Q: The target is a bacterial carboxymuconolactone decarboxylase-like domain-containing protein, with this sequence: MASNRIQPIDIDRVSDPRMAEEFARARREGVPRPESHAIRARVPAVFWSFVNTWNDVFRSGSVDVLIKELCRVYVSQAVQCAYCGGQRLNDAASGGVTEAHYKDVVNFERSDLYDERQRAALSLADAITWDRDVDDAFWQRLYAHFSEPELVELGYFIGFTMGQQRFNRLLNIVIEPDQDAAVQPPVGHASGSQHA

The starting minibinder is: SPYQAEYDRLEARLAELKAAIQAARTPDDVRRLLEQYEGTGEQYIDAAHEDGTDDGRQRMTQQFLETKAVGLMAFQRIRALS

A model of the two together, with the target as the first chain:
Amino acid sequence: MASNRIQPIDIDRVSDPRMAEEFARARREGVPRPESHAIRARVPAVFWSFVNTWNDVFRSGSVDVLIKELCRVYVSQAVQCAYCGGQRLNDAASGGVTEAHYKDVVNFERSDLYDERQRAALSLADAITWDRDVDDAFWQRLYAHFSEPELVELGYFIGFTMGQQRFNRLLNIVIEPDQDAAVQPPVGHASGSQHA
Amino acid sequence: SPYQAEYDRLEARLAELKAAIQAARTPDDVRRLLEQYEGTGEQYIDAAHEDGTDDGRQRMTQQFLETKAVGLMAFQRIRALS
Repeated sequence: MASNRIQPIDIDRVSDPRMAEEFARARREGVPRPESHAIRARVPAVFWSFVNTWNDVFRSGSVDVLIKELCRVYVSQAVQCAYCGGQRLNDAASGGVTEAHYKDVVNFERSDLYDERQRAALSLADAITWDRDVDDAFWQRLYAHFSEPELVELGYFIGFTMGQQRFNRLLNIVIEPDQDAAVQPPVGHASGSQHA
Repeated sequence: SPYQAEYDRLEARLAELKAAIQAARTPDDVRRLLEQYEGTGEQYIDAAHEDGTDDGRQRMTQQFLETKAVGLMAFQRIRALS
């Protein structure tokens, strides 16, 4: 399968200082990962729409960012986007979300790793991703853990990341290994998906 | 593996239920059989999670995806029978 169905721009040749600063910030924070970010940058309006949504809805808001990170990784397993599933929010471990959580996320209803607020959020991610029929018990569970504004925020983020991850999967995005370490022709970096 | 006999038993049951869904003649029978499939799939995922090995994690993810695929197939059957 051909790598990078849409070619990313050369990040090092970005002339717009606002865009260059966003790439620098994303590299420092680890999210969004640069490959998909550099593809969206072919259309500045698309690039900034993603950045604004990421900052306003993922990084900010009233829902804990680590709950949204769990939902993002759940979606990556469900839509089978390895590039997306490999992305990590920096410092998640200091907030109590570890690789064990990411590895077990499809089993969130039975796993002892998650609290009930996390399970409720993941149940919403499951329902949206798979277009599931839901009932009063489903909504009672959500309202036990989230306010109406929080559910609007969480539902919007899940839909956003699901759509972007389905696209990223089709793009077959390649992560280049560290060029300073590569003497041989590079192979795509393993670890899978990068971001929503 | 101490889990292999359980995997074999649950895989056989899942296969029987999938075939029964495909053969069902009413929407209500499809819904009832799908519920049984989903419950059996959850038992499989639990065993695979308790296994705790890389093989178990791979089985868990594969069954998660298969259960979603069977659900889609069951929905298509319900539409066709309605």

A: Every structure and effect described here comes from computer predictions of the interface, not from measurement.

Q: What happens with binder Lys68 to Trp? This lysine in helix 3 forms a salt bridge with target Asp126 and rests against Trp130.

A: Predicted affinity is lower, so Lys68 stays. The mutant has no reliable modelled placement, so its contacts are unknown, but losing the charge pair is a plausible cause.

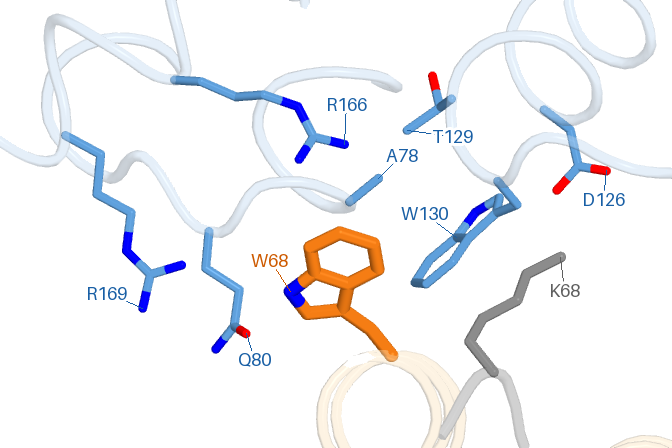
Lys68 to Trp near target Asp126 and Trp130, with the old side chain gray, the new one orange and target residues blue. Here and below, any dashes link polar atoms that lie close in one sampled model; the text goes by what most predictions agree on, which may be fewer bonds.

Q: And Glu42 to Trp, in binder helix 2? The glutamate lies against target Arg110 and pairs with its charge.

A: Predicted affinity is about the same, and the parent sequence is kept. Tryptophan also lies against Arg110, so either that contact compensates or the salt bridge contributes little.

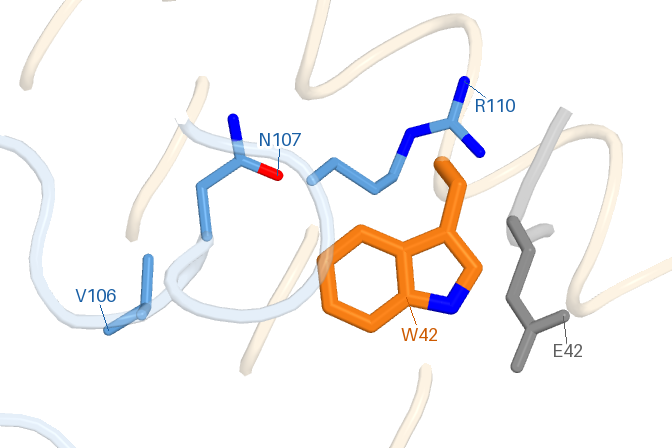
Glu42 to Trp, with target Val106, Asn107 and Arg110.

Q: What about Phe75 to Arg in binder helix 3, where the phenylalanine has no consistent target contact?

A: Predicted affinity is much higher, and this mutant becomes the parent sequence. Arg75 hydrogen-bonds to the backbone of target loop residues Trp130 and Asp131. The binder shifts, and its Arg79 gains a salt bridge with Asp131, although its Lys68 nears the target's similarly charged Arg132. Arginine's reach and hydrogen-bond donors probably anchor the helix to this loop.

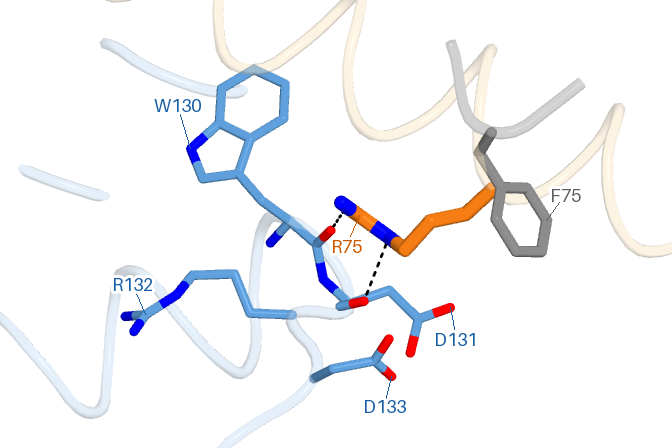
Phe75 to Arg beside target Trp130, Asp131, Arg132 and Asp133.

Q: Binder Ala69, in helix 3, only grazes target Trp130. What does Ala69 to Glu do?

A: It lowers predicted affinity, so alanine remains. Glutamate also just grazes Trp130, while the binder moves and trades contacts, its Thr61 leaving target Val106. An unpaired charge beside the aromatic ring may be unfavorable.

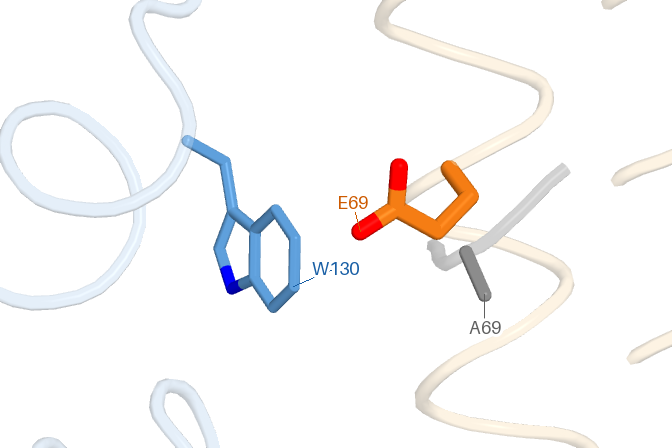
Ala69 to Glu next to target Trp130.

Q: How does Phe64 to Trp fare? This binder residue in helix 3 contacts target Tyr74 and Val106.

A: Predicted affinity is essentially unchanged, and the parent sequence stands. In a shifted pose, tryptophan keeps both contacts and adds target Gln77, Ala78 and Trp130. Touching more residues brings no evident benefit here.

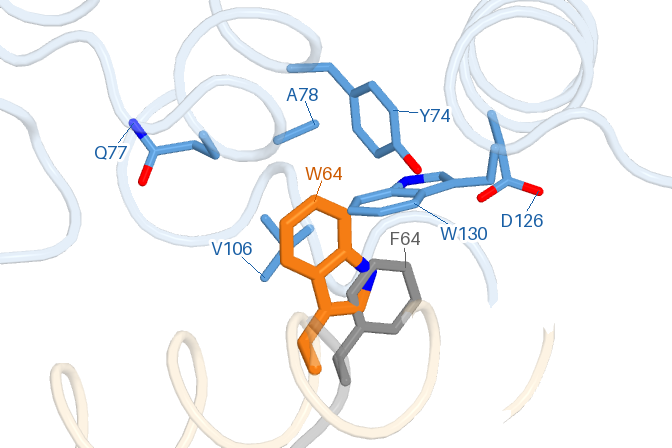
Phe64 to Trp among target Tyr74, Gln77, Ala78, Val106 and Trp130.

Q: And Phe64 to Thr, replacing that same ring against target Tyr74 and Val106?

A: This mutant has much higher predicted affinity and is the new parent sequence. Thr64 touches only Val106, but its binder neighbors gain contacts: Met60 with target Arg110, Leu65 with Val106, and Thr61 through a hydrogen bond to Asn107. A smaller side chain may let the helix settle better than either aromatic does.

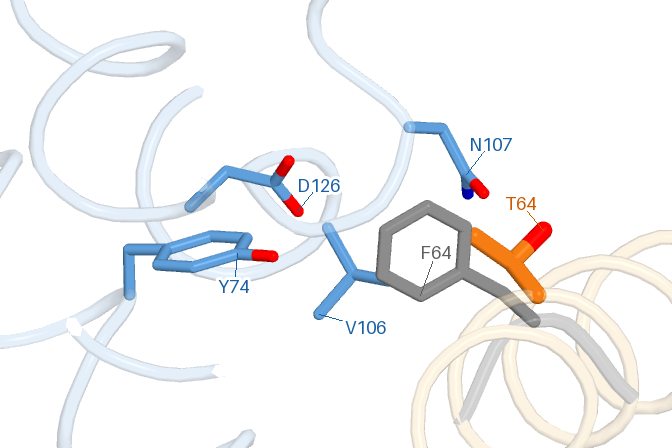
Phe64 to Thr, with target Tyr74, Val106 and Asn107.

Q: With binder Thr64 resting on target Val106, what comes of Thr64 to Ile?

A: Predicted affinity holds level, so threonine stays. Isoleucine contacts target Val106 and Asn107, while binder Met60 loses Arg110 and Thr61 loses its hydrogen bond. That suggests the compact, branched shape shared by threonine and isoleucine matters more than those two contacts.

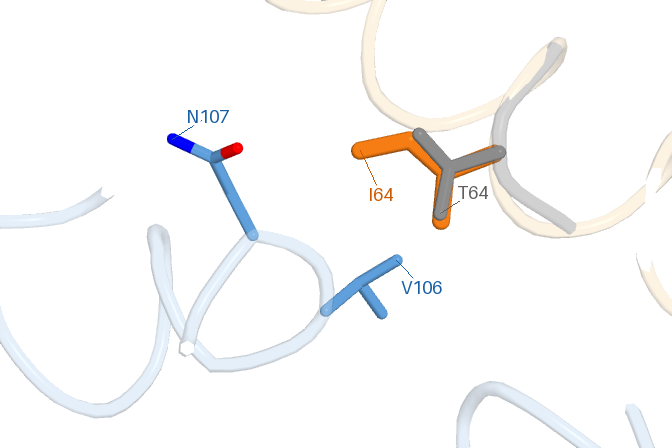
Thr64 to Ile beside target Val106 and Asn107.

Q: His49, in binder helix 2, now brushes target Arg110. What about His49 to Arg?

A: There is no real change in predicted affinity, and histidine is retained. Arg49 puts a positive charge near Arg110, and binder Asp46 loses its salt bridge to that residue. This part of the interface seems tolerant of altered charges.

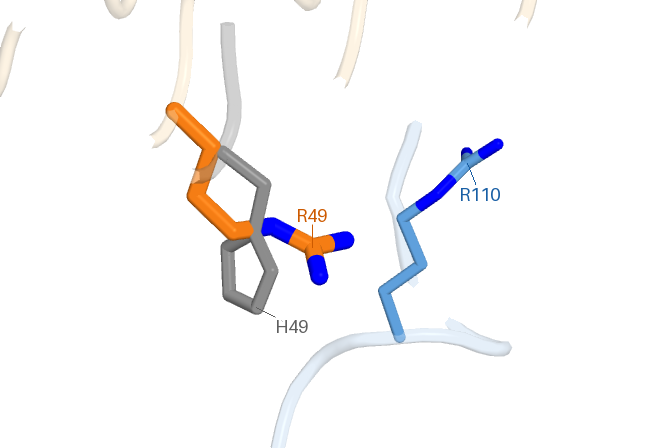
His49 to Arg near target Arg110.

Q: What follows from Arg57 to His in binder helix 3? The arginine makes no lasting contact with the target.

A: Predicted affinity is higher, and the replacement joins the parent sequence. His57 lies against target Lys103 and hydrogen-bonds to Asp104, though binder Met60 loses contact with Arg110. A polar ring probably fits here better than a long, flexible cation beside a lysine.

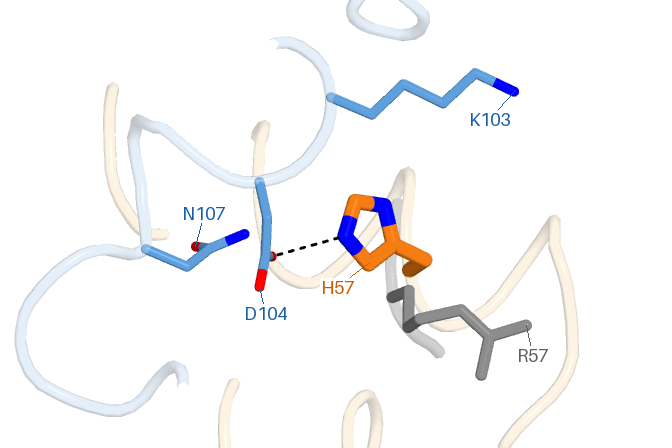
Arg57 to His, with target Lys103, Asp104 and Asn107.

Q: Binder Arg75 hydrogen-bonds to the backbone of target Trp130 and Asp131 and leans on Arg132. How does Arg75 to Leu compare?

A: Its predicted affinity is lower, so arginine stays. Leucine only skims target Asp131 and Asp133. Like the original phenylalanine, its side chain cannot donate hydrogen bonds, which likely explains the difference.

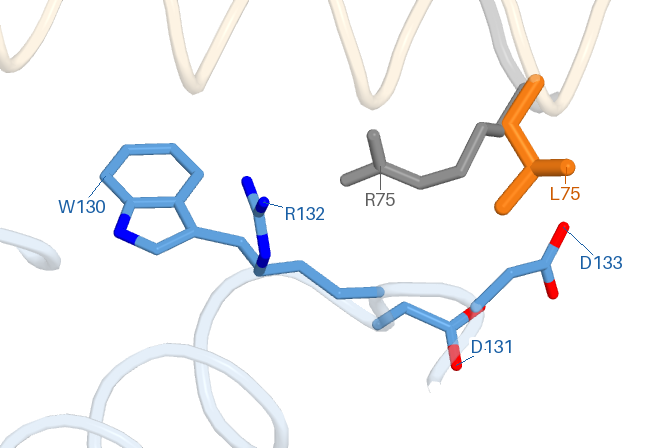
Arg75 to Leu beside target Trp130, Asp131, Arg132 and Asp133.

Q: And Leu65 to Lys, in binder helix 3? The leucine sits against target Gln77 and Val106.

A: Predicted affinity comes out lower, and the parent sequence is kept. Lysine touches the same two residues, so the contacts alone do not explain it. Placing a charge near nonpolar Val106 may carry a cost.

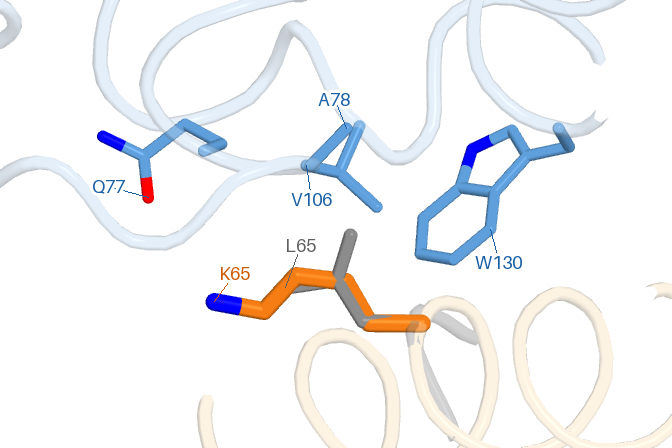
Leu65 to Lys among target Gln77, Ala78, Val106 and Trp130.

Q: Gln62, also in binder helix 3, has no regular partner on the target. What does Gln62 to Leu give?

A: Much the same predicted affinity, so glutamine remains. Leucine finds no partner either, suggesting that this position contributes little to the interface.

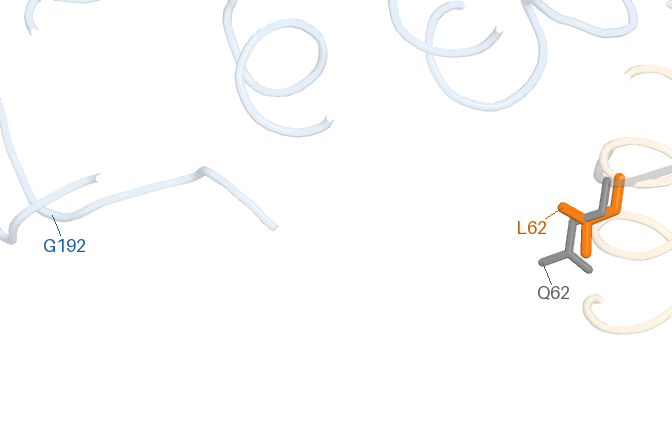
Gln62 to Leu, with target Gly192.

Q: What about binder Leu65 to Gly, at the contact with target Gln77 and Val106?

A: Predicted affinity is much lower, and leucine stays. Glycine makes only faint contact with target Val106 and Trp130. Removing the side chain probably sacrifices hydrophobic packing, and glycine may also loosen the helix.

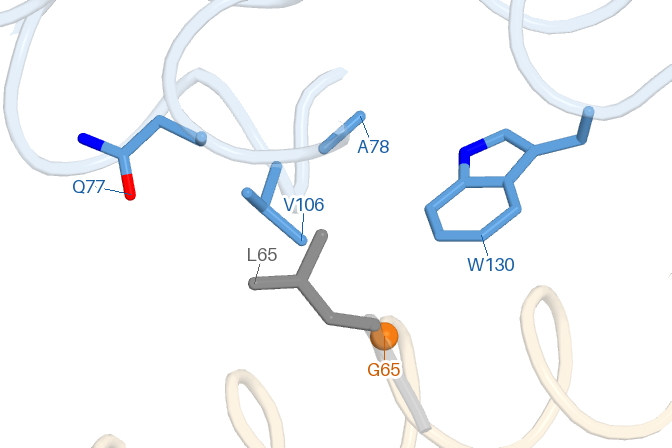
Leu65 to Gly near target Gln77, Val106 and Trp130.

Q: Binder His57 touches target Lys103 and hydrogen-bonds to Asp104. What happens with His57 to Tyr?

A: Predicted affinity hardly moves, so histidine is kept. Tyrosine preserves both interactions and adds a hydrogen bond to the Lys103 backbone, while binder Met60 and Leu65 each lose a contact. Either polar ring appears to suit the site.

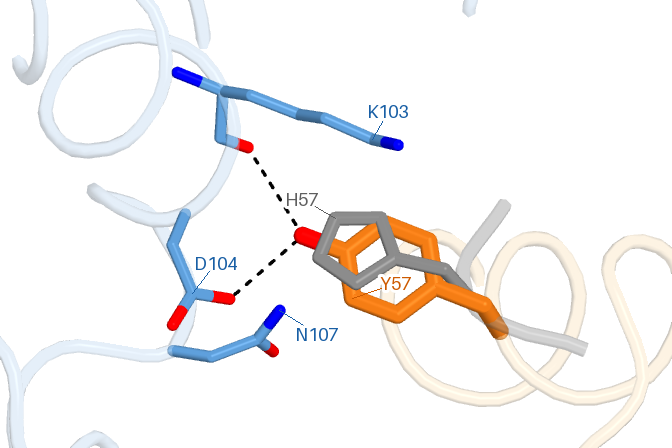
His57 to Tyr beside target Lys103, Asp104 and Asn107.

Q: And Met60 to Phe, in binder helix 3? The methionine rests against target Asn107.

A: The mutant's predicted affinity is lower, so methionine remains. Phenylalanine touches both Asn107 and Arg110 of the target, so its contacts offer no clear explanation. A rigid ring may fit less easily than a flexible chain.

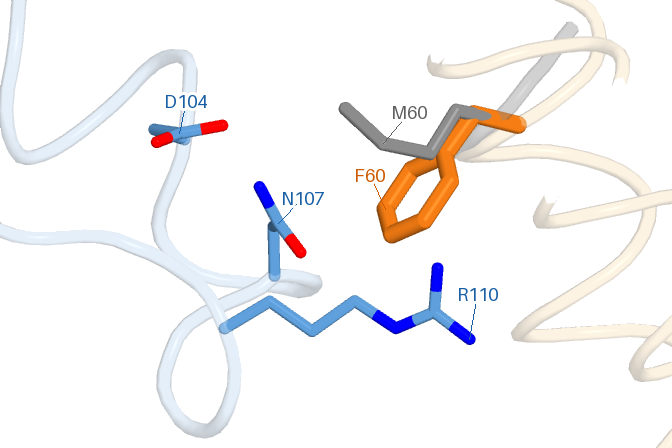
Met60 to Phe, with target Asp104, Asn107 and Arg110.

Q: Which design ranks best overall?

A: The one carrying Phe75 to Arg, Phe64 to Thr and Arg57 to His. Its interface is confidently modelled, and its predicted affinity is much higher than the starting design's. Its sequence is: SPYQAEYDRLEARLAELKAAIQAARTPDDVRRLLEQYEGTGEQYIDAAHEDGTDDGHQRMTQQTLETKAVGLMARQRIRALS

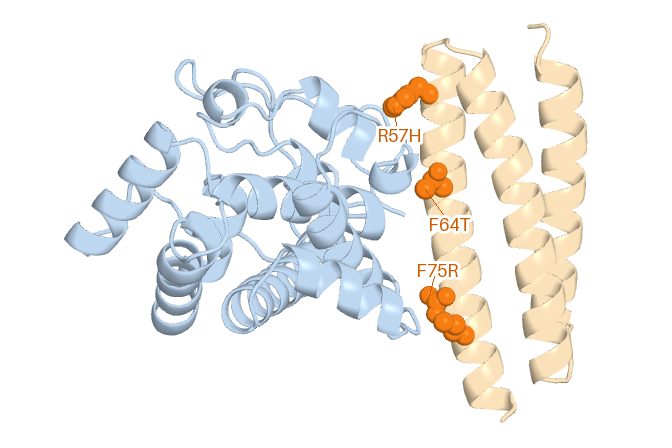
The whole final complex, with the target pale blue, the binder pale orange and side chains that differ from the start as orange spheres.

Q: What does this target want from a binder?

A: The predictions favor an interface carried mainly by binder helix 3. At one end, Arg75 donates hydrogen bonds to the backbone of target Trp130 and Asp131, supported by binder Arg79. At the other, a polar ring at 57, histidine or tyrosine, meets target Lys103 and Asp104. Between them, the favored residues are a compact threonine or isoleucine at 64 and leucine at 65, both against target Val106, and lysine at 68, paired with target Asp126.

Binder positions 42, 49 and 62 appear tolerant of the replacements tried. The predictions argue against bulky aromatics at 60, 64 and 68, nonpolar side chains at 75, arginine at 57, glutamate at 69, and lysine or especially glycine at 65.